The target is the addiction module antidote protein, HigA family, from Hyphomicrobium sp.

Target sequence: MLKTMIDAEPPPHPGEILREDILPRTGLASKDLARHLDLPTMVVDELLSEKRAVSLDLAMRLGAALGHGARYWLGLQAMFDIWHAEQPAPVPVRVTPVRWSKAAKAGRAPRSSQVAV

Starting minibinder sequence: SILEELETATRRATEAPPDPRWVPVFAELFKLRRRVRRALADGSGAAKGEAFQERLRRAFRRFFELEAESLAARR

Folding the sequences together gives this model.
Amino acid sequence: MLKTMIDAEPPPHPGEILREDILPRTGLASKDLARHLDLPTMVVDELLSEKRAVSLDLAMRLGAALGHGARYWLGLQAMFDIWHAEQPAPVPVRVTPVRWSKAAKAGRAPRSSQVAV
Amino acid sequence: SILEELETATRRATEAPPDPRWVPVFAELFKLRRRVRRALADGSGAAKGEAFQERLRRAFRRFFELEAESLAARR
């Protein structure tokens, strides 16, 4: 089985981890976590429901309250976001890779197909 | 049991010092635990296939390797 097919399951949203591991292990309800984070309960409820991404501010608060530092919480969010962005129906963008070869032809620009000068 | 091993590894990965390499290790262990929990609840054999067992072995190998590096760095 290919690694892509084995990894078809999404990585956990940070909210799933909080809901399935942290709250049960600590005995905290969502409003208790909100108090520890100094945030409205609605923000925590949105996070636990996976409707709110972990911002830098939220990652800093989670790191201070629960440990691991902001890098851990931001890393989990980034992994979740990247997995979803890389699924088989990517957003159509026109990103041109940089050529790192010394032989790359300089100065060639994309042309509109209707321009024939 | 596999679930007990996953619960222990997941907890230790969550308690590890801040190292961004723990992010993918934890995420993989979490996904495997999610599958085992679902299989036990459904009574299915989803956690018994060869592909799953190889994935499990690979995940634990990465976990132990990173844990060993973490301990060596603290000495």
């Amino acid at each position: 089985m290919l690694k892509t097919m084995i990894d078809a399951e999404p990585p956990p949203h940070p909210g799933e981890i909080l809901r399935e591991d942290i709250l049960p292990r600590t005995g905290l309800a969502s409003k208790d976590l909100a108090r520890h984070l100094d945030l409205p309960t609605m923000v925590v409820d949105e996070l636990l429901s996976e409707k709110r991404a972990v911002s830098l501010d939220l990652a800093m608060r989670l790191g201070a309250a629960l440990g691991h530092g902001a890098r851990y919480w931001l890393g989990l969010q980034a992994m979740f976001d990247i997995w979803h962005a890389e699924q088989p129906a990517p957003v159509p963008v026109r990103v041109t890779p940089v050529r790192w070869s010394k032989a790359a032809k300089a100065g060639r620009a994309p042309r509109s197909s209707q321009v024939a000068v | 049991s596999i679930l007990e091993e996953l619960e222990t590894a997941t907890r230790r990965a969550t308690e590890a010092p801040p190292d961004p390499r723990w992010v993918p290790v934890f995420a993989e262990l979490f996904k495997l635990r999610r599958r085992v929990r679902r299989a036990l609840a459904d009574g299915s054999g989803a956690a018994k296939g060869e592909a799953f067992q190889e994935r499990l072995r690979r995940a634990f190998r990465r976990f132990f390797e990173l844990e060993a590096e973490s301990l060596a760095a603290r000495r």

Every structure and outcome here is a model's prediction, and none comes from an experiment.

We begin with T14->H and P24->W in the binder, and computed binding is essentially unchanged. H14 keeps the backbone hydrogen bond to target H68 and adds contacts with target I22 and Y72, while W24 rests on target M79 as proline does. The added contacts bring no net benefit, so the starting design remains the incumbent.

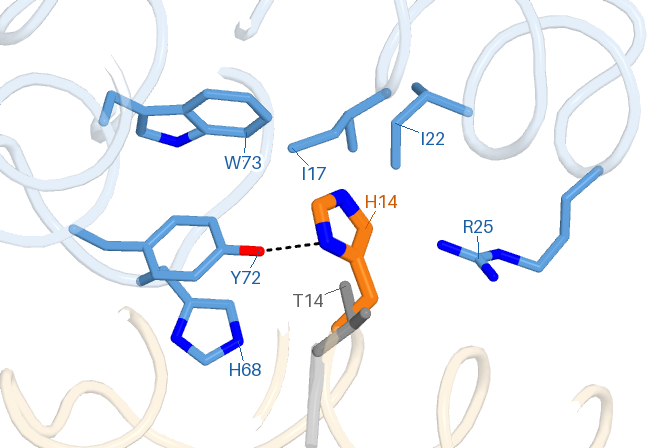
T14->H, with the old side chain in gray, the new in orange, and target residues including I22, H68 and Y72 in blue. Here and below, any dashes link polar atoms that lie close in one sampled model; a bond that most other predictions lack is treated as absent in the text.

Round two pairs P20->A with A27->V, and it outperforms the incumbent in silico. V27 keeps alanine's contact with target M79 and also reaches target P11 and P12, plausibly filling a nonpolar space. A20 only grazes target R71, though either substitution could contribute. Both carry forward.

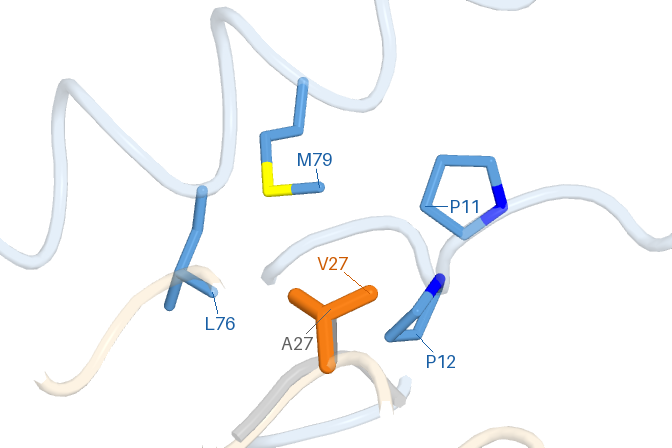
A27->V beside target P11, P12 and M79.

Next come T14->N and P18->N, which are computed to be neutral. N14 adds hydrogen bonds to target D21 and Y72, and loop residue N18 extends its contact from target H68 to G69. The new bonds may merely replace bonds to water. The incumbent stays.

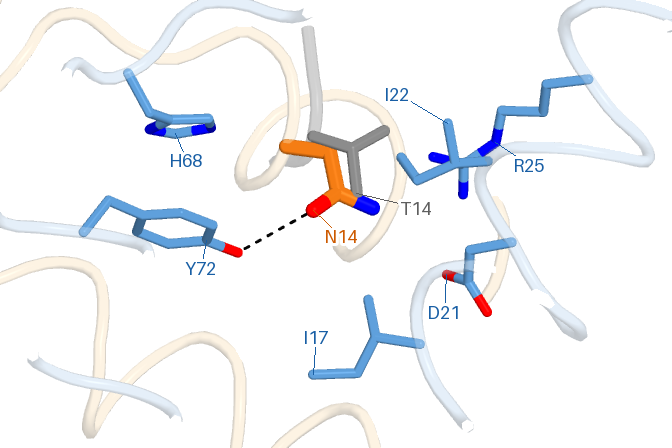
T14->N near target D21, H68 and Y72.

With V23->T and R38->Y, both in helix 2, computed binding drops sharply. T23 retains target G75 and L76 but loses Y72 and M79, and its hydroxyl may suit this largely nonpolar surface poorly. Binder position 38 has no stable contact either way, but we cannot rule out its influence.

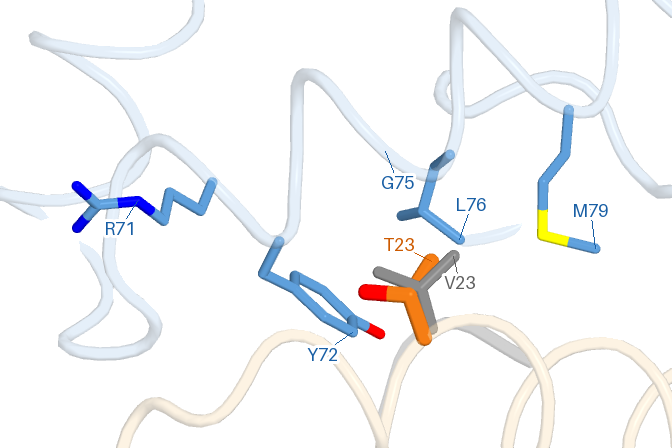
V23->T facing target Y72, G75, L76 and M79.

Round five, R33->Y with R35->V, is computed to be strongly unfavorable. The arginines form salt bridges with target D21 and E9, respectively. In their place, Y33 just brushes target E20, and V35 lies against target I6 and E9. Removing positive charge opposite acidic residues is a likely cost.

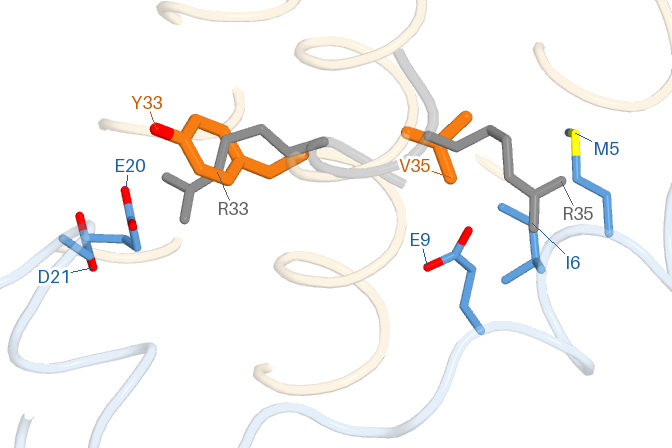
R33->Y and R35->V with target I6, E9, E20 and D21.

Combining A16->G and F26->V underperforms in silico. G16 gains a backbone hydrogen bond to target H68, but V26 only skims target I17, where phenylalanine sits snugly. Lost packing in this setting could be responsible, as could glycine loosening helix 1.

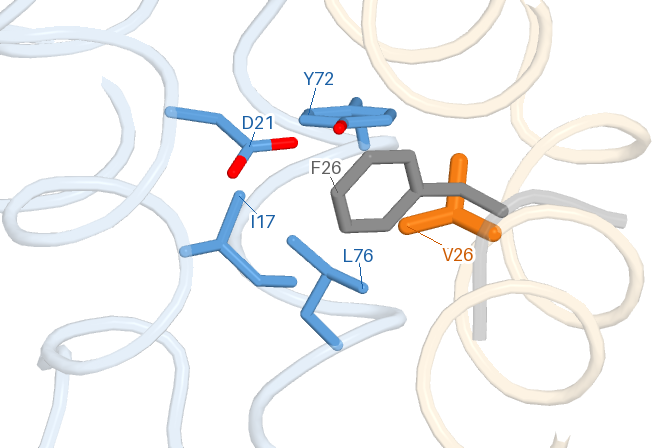
F26->V near target I17, Y72 and L76.

Now we take F30->Y and R55->M, and computed binding falls steeply. Y30 gains a hydrogen bond to target E16 and loses touch with E20. In helix 3, M55 gives up both the contact with target I6 and the salt bridge to target D7. We cannot divide the cost between them.

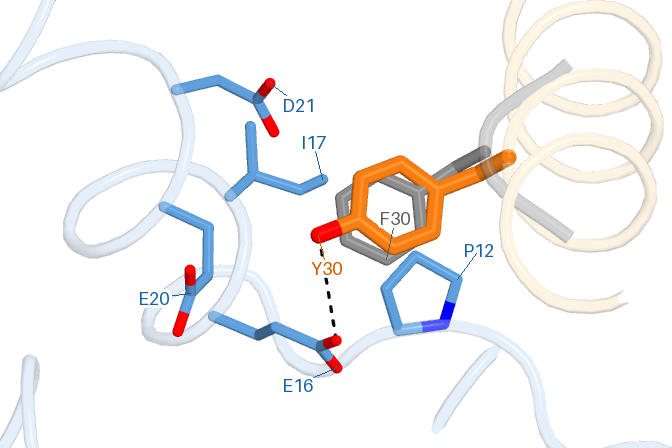
F30->Y among target P12, E16, I17 and E20.

Round eight brings V27->I and R37->N, a pair computed to be unfavorable. The larger I27 adds target L76, but binder V23 loses target M79, which suggests crowding. N37 also forfeits arginine's salt bridge to target E20.

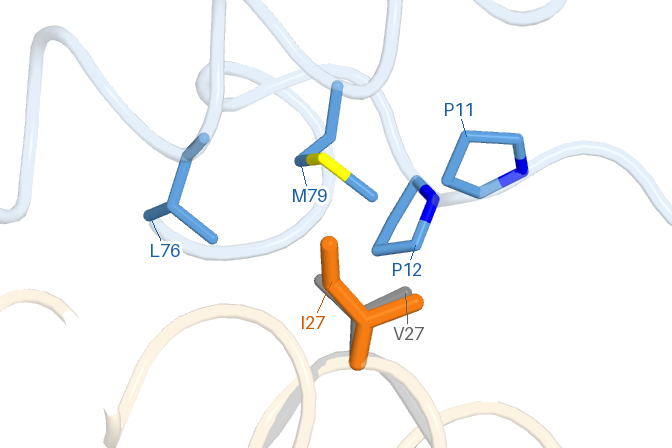
V27->I against target P11, P12, L76 and M79.

On its own, R11->A leaves computed binding about level. Alanine in helix 1 still touches target R25, so the long, charged side chain seems dispensable. The incumbent keeps its arginine.

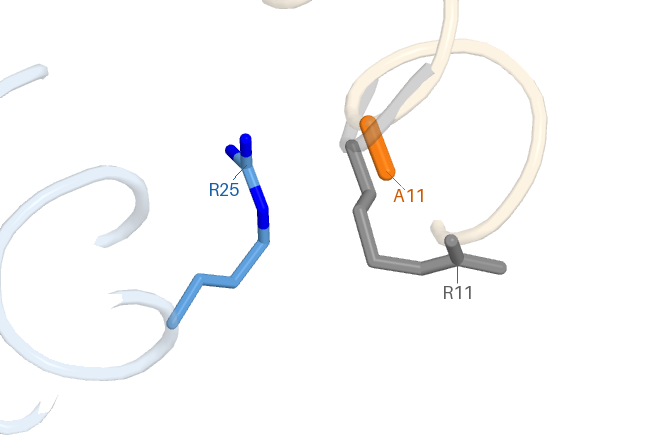
R11->A next to target R25.

When F26->I joins F30->W, computed binding goes down. I26 trades target I17 for Y72, W30 adds target D21, and binder R37 loses its salt bridge to target E20. The bulky indole may shift how helix 2 sits, although neither substitution is isolated.

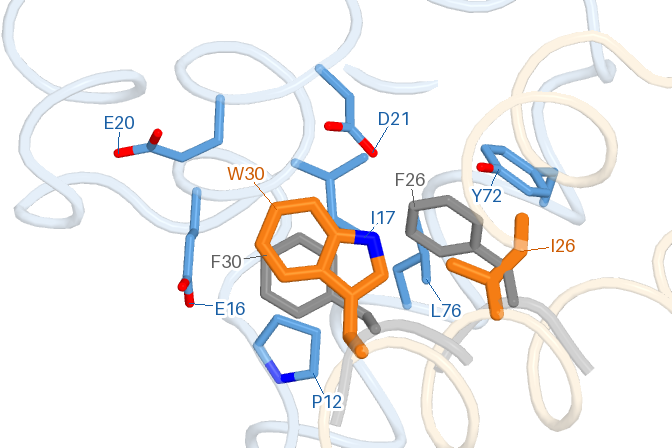
F26->I and F30->W with target I17, E20, D21 and Y72.

Round eleven tries P18->N with V23->A, and the result outperforms in silico. N18 still meets target H68. A23 keeps target Y72 and L76 while releasing G75 and M79, and binder A20 and P24 settle onto target R71 and M79, respectively. Perhaps a smaller side chain lets the start of helix 2 sit closer. This becomes the incumbent.

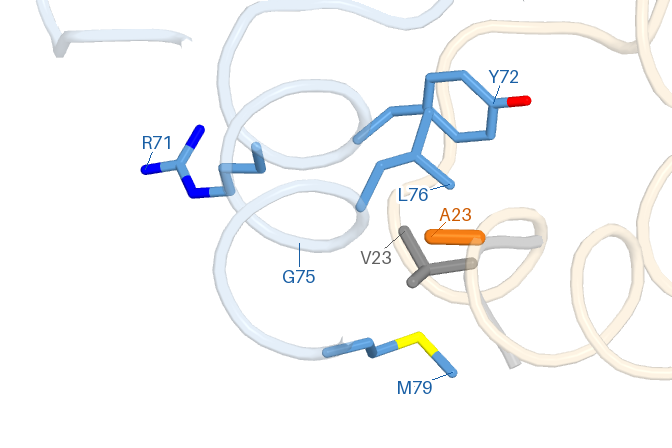
V23->A facing target Y72, G75, L76 and M79.

For P17->A together with F26->V, computed binding goes up, and both are kept. Loop position 17 moves from a glancing contact with target H68 onto Y72, and V26 likewise leaves target I17 and D21 for Y72. The same valine belongs to an unfavorable pair in round six, so its partner or its surroundings evidently matter.

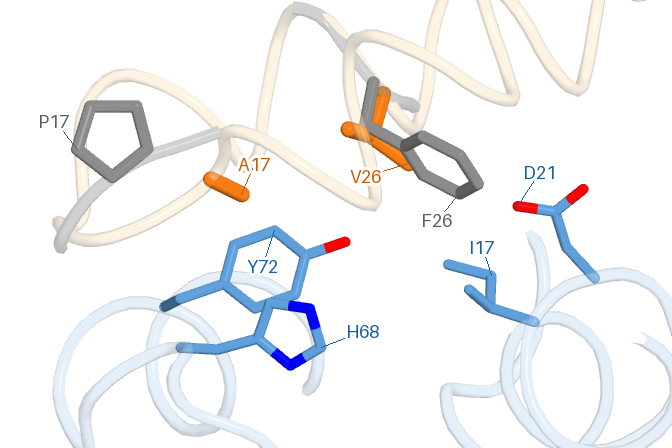
P17->A and F26->V with target I17, D21, H68 and Y72.

T14->N returns alone and is computed to be favorable, giving a new incumbent. Asparagine preserves the backbone hydrogen bond to target H68 and adds contact with target I22. Binder T10 now meets target D21, and binder V26 reaches target I17. Here the credit belongs to one substitution, and the contrast with round three suggests that it depends on the intervening changes.

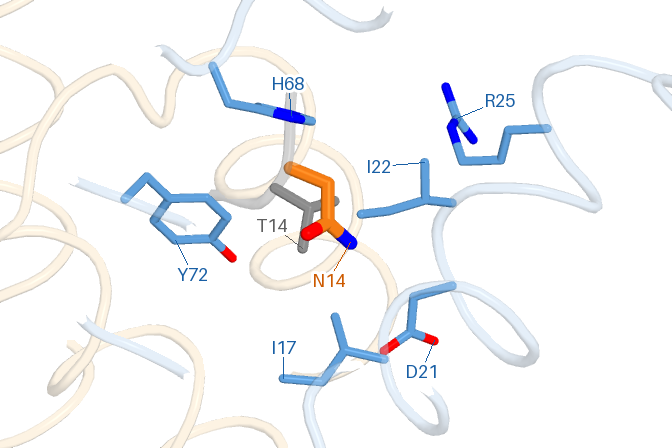
T14->N near target I17, D21, I22 and H68.

Round fourteen, E15->D with D19->Y, underperforms badly in silico. D15 retains the salt bridge to target R25, and loop residue Y19, like aspartate, only brushes target H68 and Y72. Binder T10 loses target D21, but these modest changes do not explain so large a drop.

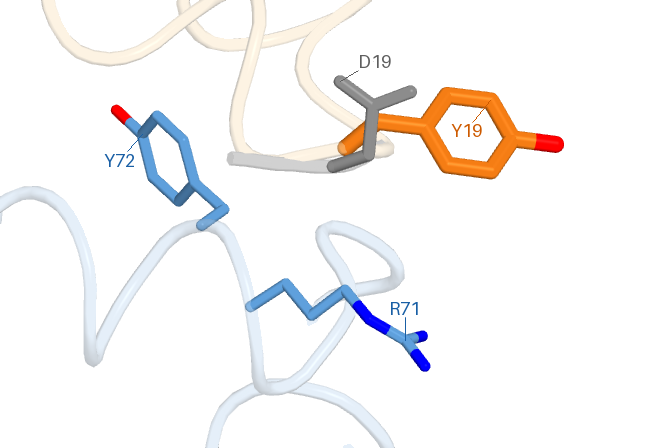
D19->Y beside target R71 and Y72.

Putting V26->M with F30->Y makes little computed difference, and neither is kept. M26 exchanges target I17 for L76, while Y30 adds a hydrogen bond to target D21. Tyrosine thus appears tolerable here, which cautions against blaming it alone for round seven.

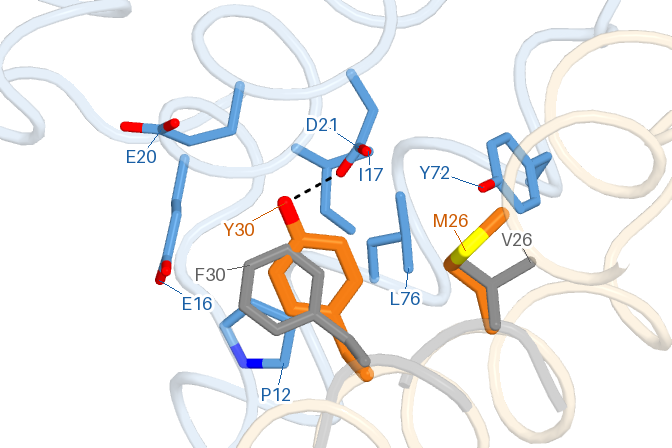
V26->M and F30->Y with target I17, D21, Y72 and L76.

The single substitution R33->M lowers computed binding. The salt bridge to target D21 disappears, methionine finds no lasting partner, and new contacts elsewhere fail to compensate. Together with round five, this points to a need for positive charge at this spot in helix 2.

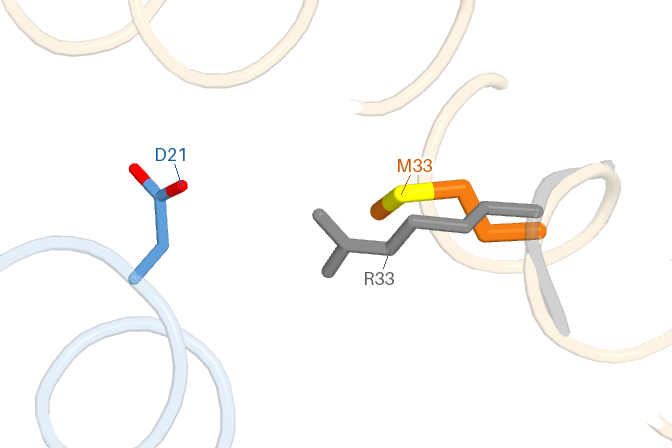
R33->M opposite target D21.

In round seventeen, R34->K and R55->S perform on a par with the incumbent in silico, so it stays. K34 keeps the salt bridge to target E16 but loses the one to E9 and the hydrogen bond to the target's P10 backbone. S55 still touches target I6. A new salt bridge from binder R58 to target D7 may offset the losses.

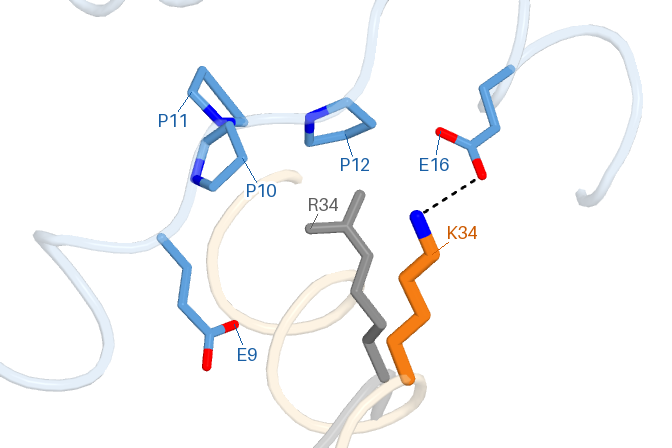
R34->K near target E9, P10 and E16.

With P24->I and R35->N, computed binding holds steady, and neither carries forward. I24 takes over proline's contact with target M79, and position 35 swaps a faint touch on target M5 for a hydrogen bond to E9. Binder A20 slips off target R71, so gains and losses may cancel.

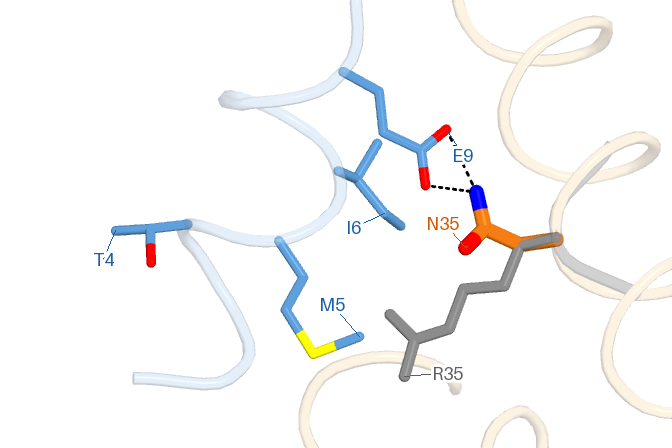
R35->N beside target M5, I6 and E9.

The loop substitutions A17->D and D19->E are computed to be highly unfavorable. D17 leaves target Y72 to hydrogen-bond with the target's H68 backbone, binder V26 loses target I17, and E19 remains at the fringe. Placing a charge where alanine lies against an aromatic ring may be costly, though position 19 could also contribute.

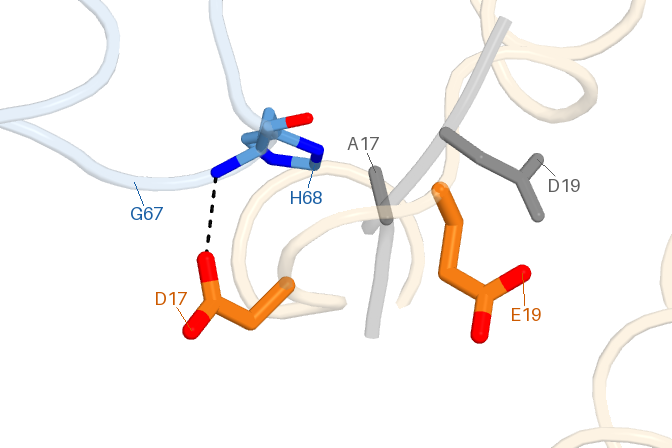
A17->D and D19->E near target G67 and H68, with the old binder laid onto the new pose.

The best design is therefore the incumbent from round thirteen, carrying T14->N, P17->A, P18->N, P20->A, V23->A, F26->V and A27->V. It far outperforms the starting design in silico, and its interface is predicted with confidence.

Final sequence: SILEELETATRRANEAANDARWAPVVVELFKLRRRVRRALADGSGAAKGEAFQERLRRAFRRFFELEAESLAARR

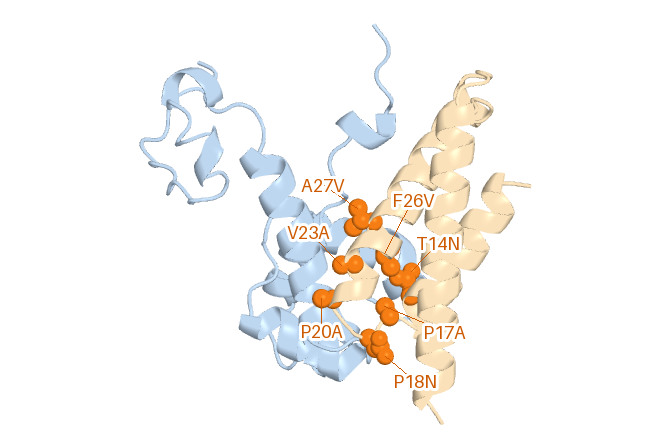
The final complex, with the target in pale blue, the binder in pale orange, and side chains that differ from the start as orange spheres.

So what does this target want? The predictions favor a compact nonpolar face on binder helix 2: alanine at 20 against target R71, alanine at 23 against target G75 and L76, and valine at 27 against target P11, P12 and M79. Binder F30 covers target P12, E16 and I17. Around target Y72, they favor binder A17 together with V26, and in that setting binder N14 beside target I22 and H68. Most of these preferences come from paired substitutions, so individual credit is uncertain.

They also favor positive charge facing the target's acidic residues. Binder R33 opposite target D21 has the clearest support, while position 34 reaches target E16 with either arginine or lysine. Binder positions 11 and 24 appear more forgiving.

In the binder, the predictions argue against removing the charge at 33 and, less directly, against threonine at 23, aspartate at 17, isoleucine at 27 and tryptophan at 30. Binder D19 is also best left alone: it makes little contact, yet both pairs that replace it sharply lower computed binding.